# Reading an Antibody Interface on a KTSC Domain

The target is a KTSC domain-containing protein from a Bacillota bacterium: MNVMYSVEDFFVRIRQDAGKLKVTVWNSVGDKVVSDYVSAASLDKVWNNISKASSEAVVESIKERMK

The starting antibody, heavy then light variable domain, each numbered straight along the chain as shown: VH: QVQLQQSGAELVRPGTSVKVSCKASGYTFTSKFYEWIKQRPGQGLEWIGVINLNKEMRNYNEKFRVKATLTADKSSSTAYMQLSSLTSDDSAVYFCARNRLKYWGQGTLVTVSA VL: DIVMTQAAPSVPVTPGESVSISCRSSKSLLLTKNSNSLFWFLQRPGQSPQVLIYRASTRASGVPDRFSGSGSGTAFTLRISRVEAEDVGVYYCMQDYQFPYTFGSGTRLEIK

Predicted starting complex, target first:
Amino acid sequence: MNVMYSVEDFFVRIRQDAGKLKVTVWNSVGDKVVSDYVSAASLDKVWNNISKASSEAVVESIKERMK
Amino acid sequence: QVQLQQSGAELVRPGTSVKVSCKASGYTFTSKFYEWIKQRPGQGLEWIGVINLNKEMRNYNEKFRVKATLTADKSSSTAYMQLSSLTSDDSAVYFCARNRLKYWGQGTLVTVSA
Amino acid sequence: DIVMTQAAPSVPVTPGESVSISCRSSKSLLLTKNSNSLFWFLQRPGQSPQVLIYRASTRASGVPDRFSGSGSGTAFTLRISRVEAEDVGVYYCMQDYQFPYTFGSGTRLEIK
Repeated sequence: MNVMYSVEDFFVRIRQDAGKLKVTVWNSVGDKVVSDYVSAASLDKVWNNISKASSEAVVESIKERMK
Repeated sequence: QVQLQQSGAELVRPGTSVKVSCKASGYTFTSKFYEWIKQRPGQGLEWIGVINLNKEMRNYNEKFRVKATLTADKSSSTAYMQLSSLTSDDSAVYFCARNRLKYWGQGTLVTVSA
Repeated sequence: DIVMTQAAPSVPVTPGESVSISCRSSKSLLLTKNSNSLFWFLQRPGQSPQVLIYRASTRASGVPDRFSGSGSGTAFTLRISRVEAEDVGVYYCMQDYQFPYTFGSGTRLEIK
């Protein structure tokens, strides 16, 4: 998977990397606020950190694409 | 309401280059990302790509990756699009937009004529 | 690339009546459980495009409530009730589900 898209004023990139998904999120001013690996097995703490750094909508969009 | 101000119309010859500017002013703009859109007369809209003022994120529609070069000047809040090796297919109105396509410039007409 | 299809190139309407404009995507635009990555724009003659609707159903600031968006997945509708003369122009749908963003071919609203 190698996709890039927007959610609200965030830009999100998802790339397959070493058997996991590498997620990068930029805020509206271009700061990289997320650079992390996720999978279907990721704990709630990982998702909560991404949500705090960006938004719940960003997290939901990533999970939706993992389906 | 402050606008995105684009540079004026261009009449140019085939094989040359042109550079369109898009300057933001005012405090309404919360995003530093500029998006560029092409509209040929009587035809639809095509998304060209996006650039951040910091130049750390640039992404192109592959169709335009060779044709268009996006740059920005952070200090003046100005984005630029250069079109190279112009042909008649490049004759169009070019728009810039900010804040996820909620604010649009007035458009710049580029006419490529032999 | 995601193909956006507006099957009707034009729609004639009498002022005061309602009209619907359709848009279909070649791929689901479902962004979250309740949100789809779809814009509607109006381009009035001689003007820049103006956003009407984003996320398929959220009305942009300053847009009258007689404009409404609906649909999910691959099928979307813009409804304009009580059409006014100022509504004349071309209506475009656009997906922002993934790069490159792509537009429908447009539907021209014409007063008859």

Every structure here is a computed model, and every verdict on binding comes from a predicted score for the interface, not from a measurement.

## Heavy K32E

Heavy K32 sits in the first heavy-chain loop, CDR-H1. It pairs backbone to backbone with target S28 and lies against target V29. What happens if its positive charge becomes a negative one, K32E?

The swap is computed to be favorable, and it is kept. E32 holds the same backbone pairing and the same contact with V29, so its own contacts don't explain the gain. The one new contact is heavy V50 reaching target F11, a greasy pairing that may contribute.

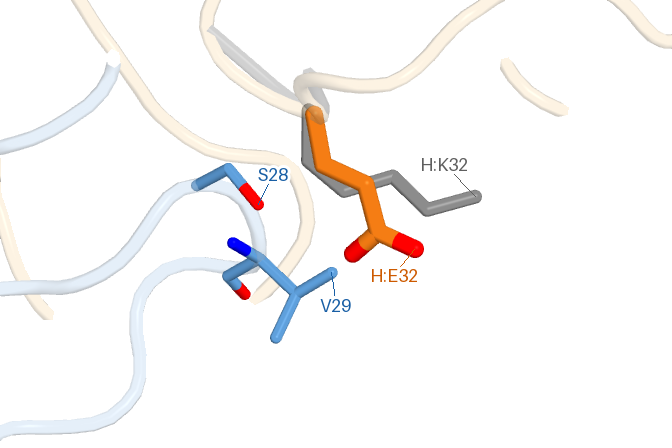
Heavy K32E beside target S28 and V29, with the old side chain in gray, the new one in orange and the target's residues in blue. Here and below, any dashes link polar atoms that lie close in one sampled model; the text counts only contacts that most of the models share.

## Heavy T30A with light Y101Q

In the best design so far, heavy T30 in CDR-H1 hydrogen-bonds to target D9 with its side chain and to S28 through its backbone. Light Y101, in CDR-L3, bonds to S6 on a target strand, reaching both its backbone and its side chain. Can the design spare both residues, with T30A and Y101Q made together?

The pair is predicted to destabilize the complex badly, so neither swap is kept. A30 and Q101 have no lasting contact with the target, and heavy E32 also loses its backbone pairing with S28. Alanine has no polar side chain to offer D9, and glutamine lacks tyrosine's ring. The loss probably reflects those missing bonds, though the pair can't show which matters more.

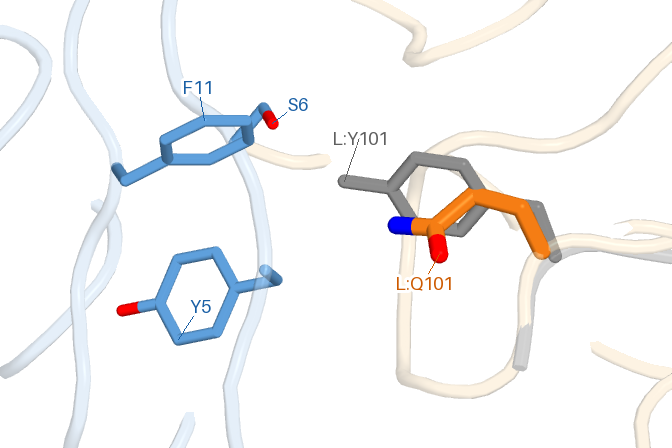
Light Y101Q near target Y5, S6 and F11.

## Heavy N59D with light T32S

Heavy N59, in CDR-H2, rests against target M4. Light T32, in CDR-L1, leans on E60 of a target helix. Both swaps are small: N59D adds a negative charge, and T32S removes a methyl group. Does the interface notice?

The modelled interaction gets much weaker, and the best design so far stands. D59 still lies on M4, while S32 all but loses E60. One plausible reason is that a charged aspartate is a poor neighbor for oily methionine, but the shortened light-chain residue may share the blame.

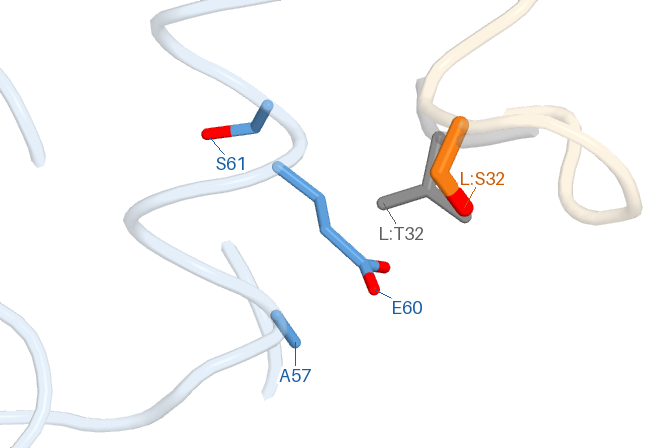
Light T32S facing target A57, E60 and S61.

## Heavy N54I with light D96T

Heavy N54, in CDR-H2, only grazes target V29 and G30. Light D96, in CDR-L3, is similarly marginal beside Y5 and S6. Would N54I, a greasier side chain, together with D96T, an uncharged one, improve on such light contacts?

The pair is expected to hurt severely and is dropped. I54 does settle against V29, and T96 is as marginal as D96 was. Elsewhere, though, heavy R100 lets go of S6 and F11 and moves to E8, and heavy F33 loses G30. The new greasy contact probably doesn't repay the loss of R100's place, but the contacts don't say which swap disturbs it.

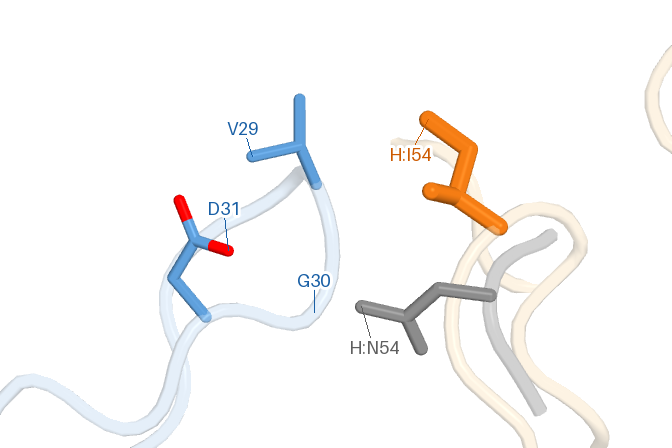
Heavy N54I near target V29, G30 and D31.

## Heavy T30S with heavy R100S

Heavy R100, in CDR-H3, hydrogen-bonds to target S6 and lies along S6 and F11. Heavy T30 bonds to D9 and S28 as before. How does the design fare when both become serine, T30S and R100S?

The change is computed to be unfavorable, and both residues revert. S30 keeps both of T30's hydrogen bonds. S100 instead bonds through its side chain to the backbone of E8, giving up S6 and F11. Serine is probably too short to do arginine's work here, which makes R100S the likelier culprit, though it isn't tested alone.

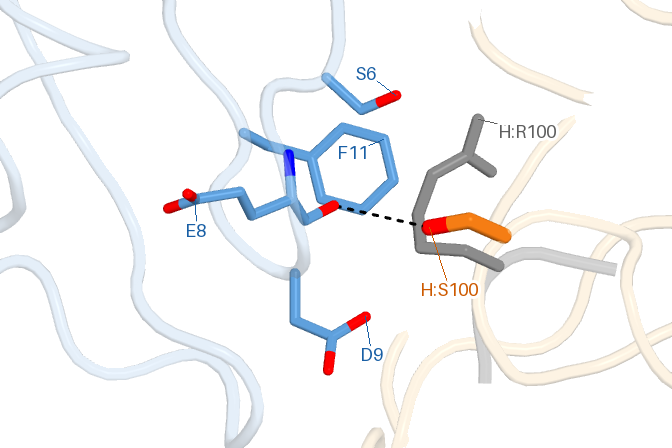
Heavy R100S near target S6, E8, D9 and F11.

## Heavy F33Y with light T32Q

Heavy F33, in CDR-H1, nestles against target F11, S28 and G30. Light T32 touches E60. F33Y adds a hydroxyl to the ring, and T32Q gives a longer polar side chain. What do the two do together?

The complex is predicted to be less stable, so the pair is not carried forward. Y33 gains a side-chain hydrogen bond to the backbone of N27 but loses G30, while Q32 spreads over A57 and E60. These contacts don't clearly account for the loss. Glutamine's extra length and flexibility may suit the helix less well than compact threonine.

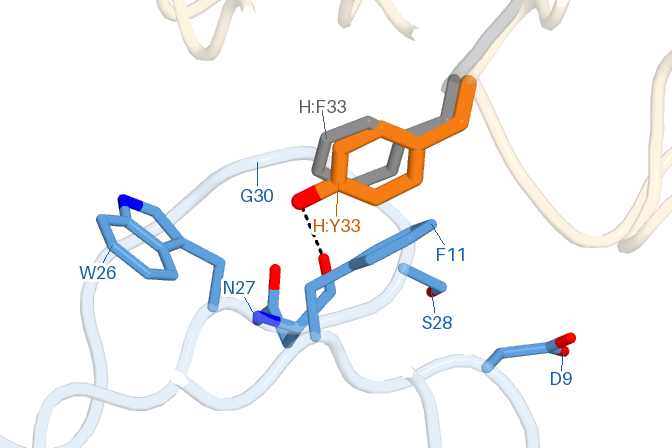
Heavy F33Y among target D9, F11, W26, N27, S28 and G30.

## Heavy N54T with light L31I

Light L31, in CDR-L1, fills a space between target Y5, V7 and S61, bridging strand and helix. Heavy N54 still just grazes V29 and G30. Does it matter if leucine becomes its isomer, L31I, while N54T shortens the heavy-chain residue?

It is expected to hurt a great deal, and the best design so far is unchanged. I31 keeps only S61, T54 loses its marginal contacts, and light L30 comes away from E64. Isoleucine branches closer to the backbone than leucine, so it may not reach Y5 and V7. N54T may also contribute.

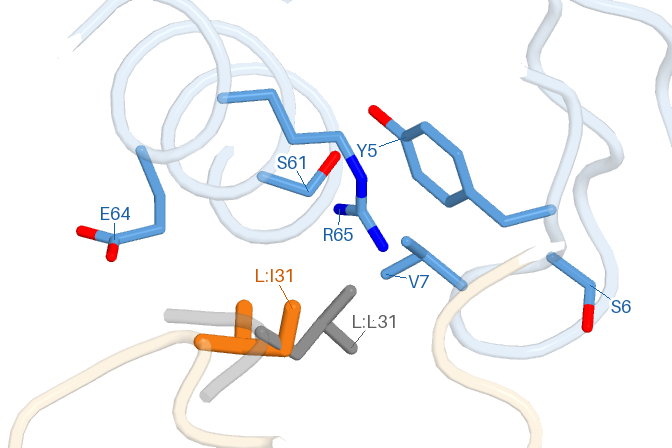
Light L31I near target Y5, S6, V7, S61, E64 and R65.

## Heavy F33Y with light L30R

Here F33Y returns with a different partner. Heavy F33 touches F11, S28 and G30, and light L30, in CDR-L1, lies against E64 on the target helix. What if L30R puts a positive charge there?

This time the modelled interaction gets stronger, and both swaps join the best design so far. Y33 keeps all three of phenylalanine's contacts and adds the side-chain bond to the backbone of N27. R30 stays against E64, where opposite charges should attract. Either swap could supply the gain, and F33Y's earlier failure evidently depended on its company.

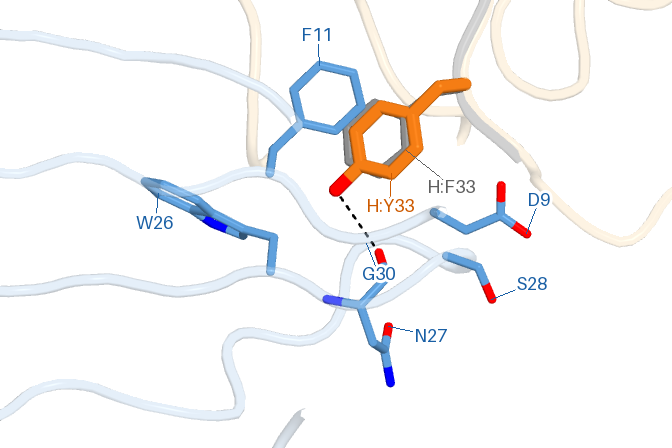
Heavy F33Y, as paired with light L30R, among target D9, F11, W26, N27, S28 and G30.

## Heavy N52A with heavy E56R

Both residues are in CDR-H2, over the target loop around G30. Heavy N52 touches G30, and E56 lies loosely near W26, G30 and K32. N52A trims one side chain, and E56R reverses the charge of the other. Does the loop gain or lose?

The pair is predicted to stabilize the complex, and both swaps are kept. R56 forms a salt bridge with target D31, while A52 keeps only faint contact with the loop. Heavy N54 now touches G30 and hydrogen-bonds to D31, though T30 loses its backbone bond to S28. The likeliest reason is the match of opposite charges at D31, but N52A can't be ruled out as a helper.

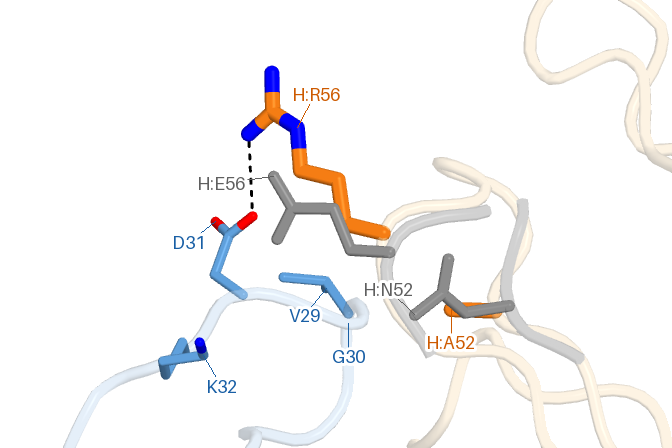
Heavy E56R and N52A beside target V29, G30, D31 and K32.

## Light L31I with light F99S

Light F99, in CDR-L3, pairs backbone to backbone with target M4, and its ring covers M4 and F11. Light L31 touches Y5, V7 and S61. What becomes of the design under L31I and F99S?

The swaps are computed to be unfavorable and are not kept. S99 retains the backbone pairing and some contact with M4 but loses F11. I31 again touches only S61, and light R30 drifts from E64. Small, polar serine probably can't replace a ring on this greasy patch, although L31I may add to the damage.

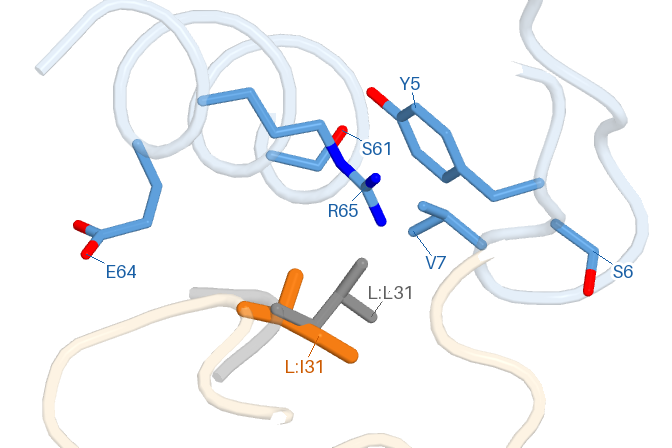
Light L31I near target Y5, S6, V7, S61, E64 and R65.

## Light D96L

In the best design so far, light D96 hydrogen-bonds to target S6. D96L, made alone, exchanges that polar, charged side chain for a greasy one. How much does the bond count for?

Very little, by prediction: the outcome is about level, and D96 stays. L96 merely brushes Y5 and S6, and heavy R100 loses its contact with F11. The bond is probably worth little on balance, perhaps because leucine is at ease beside Y5.

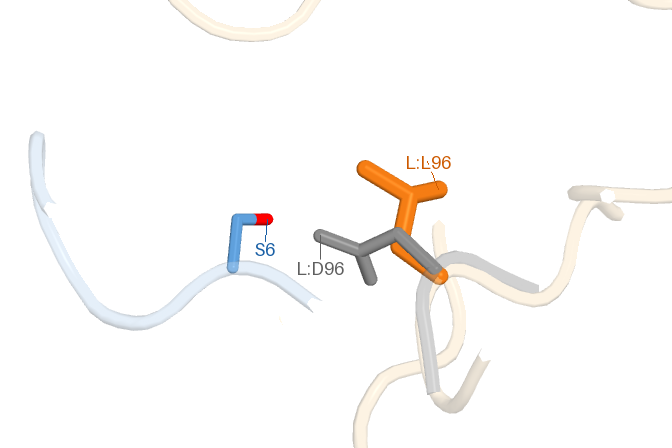
Light D96L at target S6.

## Light Q98R with light F99W

Light Q98 hovers near target V3, M4, Y5 and R65, while its neighbor F99 covers M4 and F11. Q98R brings in a positive charge, and F99W a larger ring. Is there room for both?

The pair is predicted to destabilize the complex strongly, and it is set aside. W99 keeps every contact F99 had, and R98 still only hovers. Heavy S31 loses D9, and heavy R100 loses F11. One likely problem is R98's positive charge close to the target's own R65, though tryptophan's bulk could also matter.

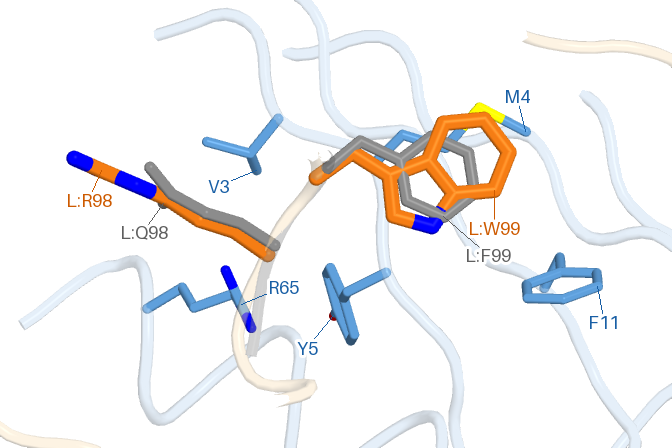
Light F99W and Q98R near target V3, M4, Y5, F11 and R65.

## Heavy S31R with light F99K

Heavy S31, in CDR-H1, touches target D9, and light F99 covers M4 and F11. S31R places a positive charge near an acidic residue, and F99K puts one on the greasy patch. Do the charges help?

They are expected to hurt, and by a wide margin, so neither is kept. R31 still touches D9, and K99 holds its backbone pairing and its contacts with M4 and F11. Yet heavy T30 loses D9, and heavy R100 leaves S6 for E8. A lysine charge is probably costly between methionine and phenylalanine, but S31R may have a hand in the rearrangement.

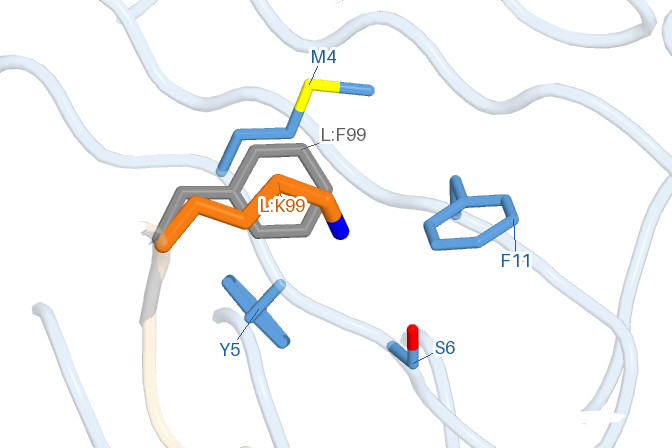
Light F99K near target M4, Y5, S6 and F11.

## Heavy Y33F with light L31Q

Heavy Y33 touches F11, S28 and G30 and bonds to the backbone of N27. Light L31 sits among Y5, V7 and S61. Y33F removes the hydroxyl, and L31Q makes the light-chain residue polar. Are these losses?

On balance, neither loss nor gain is predicted, and the best design so far remains. F33 keeps the ring contacts without the N27 bond. Q31 bonds through its side chain to the backbone of S6 and touches V7, while light F99 picks up Y5. New polar contacts may offset the lost ones.

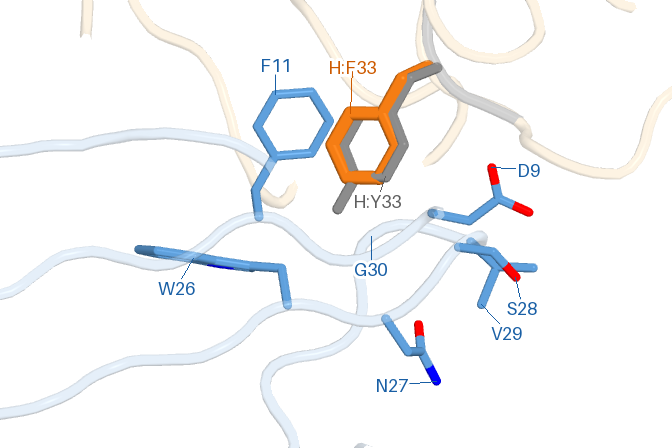
Heavy Y33F among target D9, F11, W26, N27, S28, V29 and G30.

## Heavy E32M

Heavy E32 pairs with S28 through its backbone and lies against V29. Does its negative charge matter, or would the uncharged, greasy side chain of E32M serve as well?

It serves about as well: the predicted binding hardly moves, and E32 stays. M32 keeps both contacts. The backbone pairing doesn't depend on the side chain, and methionine is a natural companion for valine, so the glutamate charge is probably not essential.

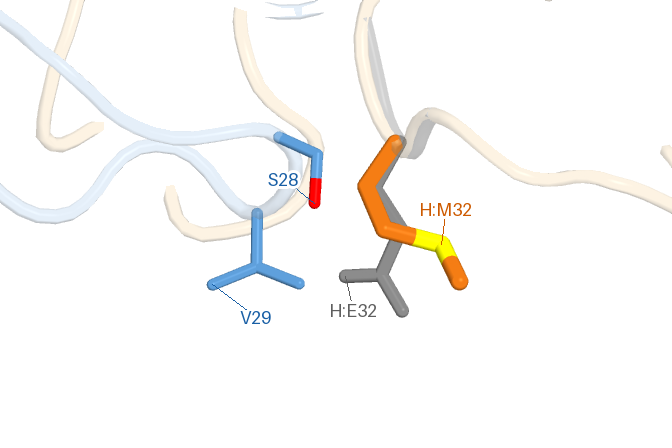
Heavy E32M beside target S28 and V29.

## Light R30L with light Y97W

Light R30 forms a salt bridge with E64. Light Y97, in CDR-L3, bonds to R65 through its backbone and rests its ring there. What do R30L, which removes a charge, and Y97W, which enlarges a ring, do together?

The modelled interaction stays much the same, and neither swap is adopted. L30 still touches E64 without the salt bridge, and W97 repeats both of Y97's contacts. Tryptophan probably suits R65 as tyrosine does, since both offer a broad aromatic face.

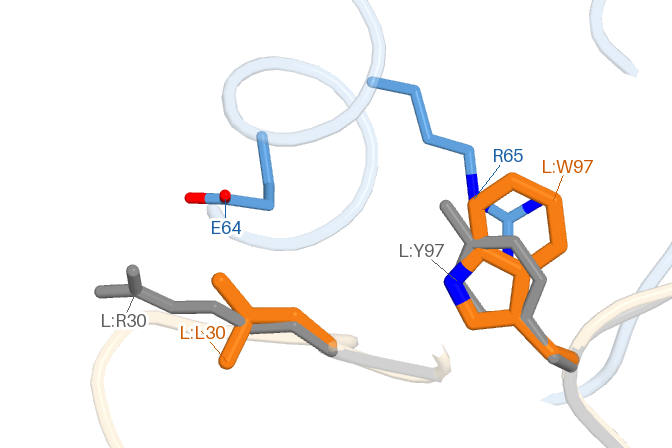
Light Y97W and R30L facing target E64 and R65.

## Light R30Y with light L31N

The same arginine is tested again, now with its neighbor. R30 bridges to E64, and L31 touches Y5, V7 and S61. Can R30Y and L31N hold the helix another way?

Apparently so, since the computed change is negligible, and the best design so far stands. Y30 rests against E64, N31 hydrogen-bonds to R65, and light F99 gains Y5, while light D96 loses S6. New contacts probably balance the old, so neither original side chain looks indispensable.

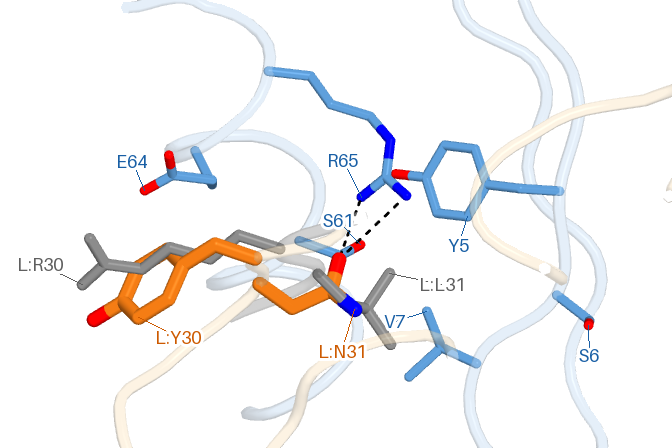
Light L31N and R30Y near target Y5, S6, V7, S61, E64 and R65.

## Heavy Y33R

Heavy Y33 has its ring against F11, S28 and G30 and its side chain bonded to the backbone of N27. Y33R, made alone, replaces the ring with a long, charged chain. Can arginine fill the same place?

The swap is predicted to weaken binding, and Y33 is retained. R33 bonds to S6 and touches F11 but gives up N27, S28 and G30. Heavy R100 loses S6 and F11 and turns to E8. Two arginines near S6 probably repel each other, so the newcomer gains a bond at its neighbor's expense.

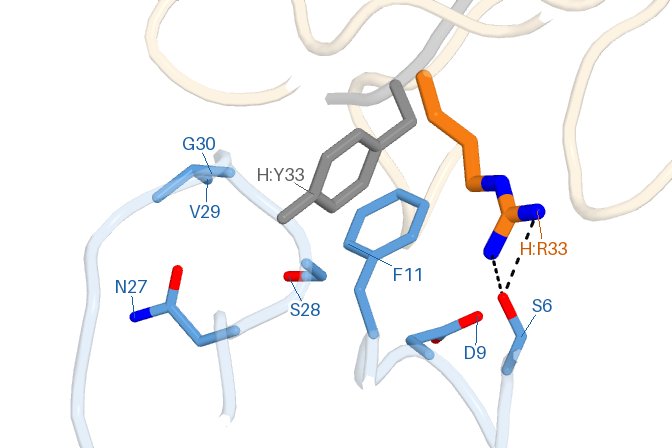
Heavy Y33R among target S6, D9, F11, N27, S28, V29 and G30.

## The best design overall

The best design overall carries heavy K32E, F33Y, N52A and E56R with light L30R. It is predicted to bind far better than the starting antibody, and its interface is modelled with confidence.

The final antibody, heavy then light: VH: QVQLQQSGAELVRPGTSVKVSCKASGYTFTSEYYEWIKQRPGQGLEWIGVIALNKRMRNYNEKFRVKATLTADKSSSTAYMQLSSLTSDDSAVYFCARNRLKYWGQGTLVTVSA VL: DIVMTQAAPSVPVTPGESVSISCRSSKSLRLTKNSNSLFWFLQRPGQSPQVLIYRASTRASGVPDRFSGSGSGTAFTLRISRVEAEDVGVYYCMQDYQFPYTFGSGTRLEIK

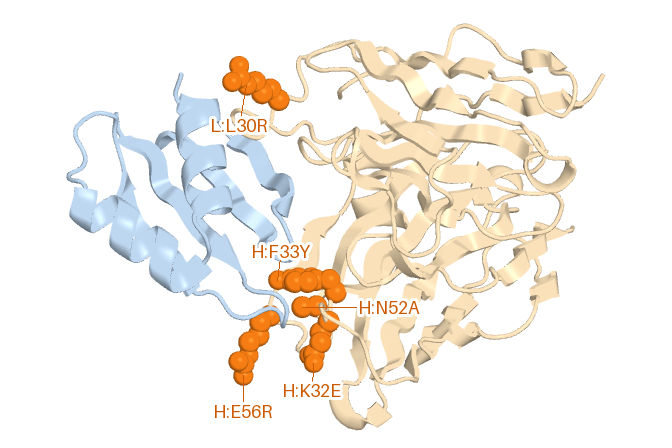
The whole final complex, with the target in pale blue, the binder in pale orange and the side chains that differ from the start as orange spheres.

## What this target wants from a binder

The predictions favor a binder that covers the greasy patch of M4 and F11, bonds to S6, and meets the acidic residues D31 and E64 with positive charge.

On the patch, light F99 is best left as phenylalanine. Serine, tryptophan and lysine there all came in losing pairs, so the case is consistent but not isolated. Heavy 33 wants an aromatic ring: tyrosine and phenylalanine both serve, while arginine alone does worse. Heavy N59 is better not made acidic, though that evidence is also shared.

At S6, keep heavy R100 and light Y101; designs that replaced either one fared worse, always with a second swap. Light D96 is more forgiving, since leucine does about as well.

Over the loop, arginine at heavy 56 can pair with D31, and N54 looks worth keeping, as isoleucine and threonine both came in badly losing pairs. Heavy 32 accepts glutamate or methionine, and both appear preferable to the original lysine. Heavy T30 bonds to D9, and alanine there removes that bond.

Along the helix, arginine at light 30 suits E64, yet leucine and tyrosine were tolerated in pairs. Light 31 accepts leucine, and glutamine or asparagine in company, but isoleucine appeared only in losing pairs. Light T32 is best left alone, and light 97 wants a broad ring against R65.

Above all, avoid adding positive charge beside R65 or on the greasy patch, and be wary of any swap that pulls heavy R100 away from S6.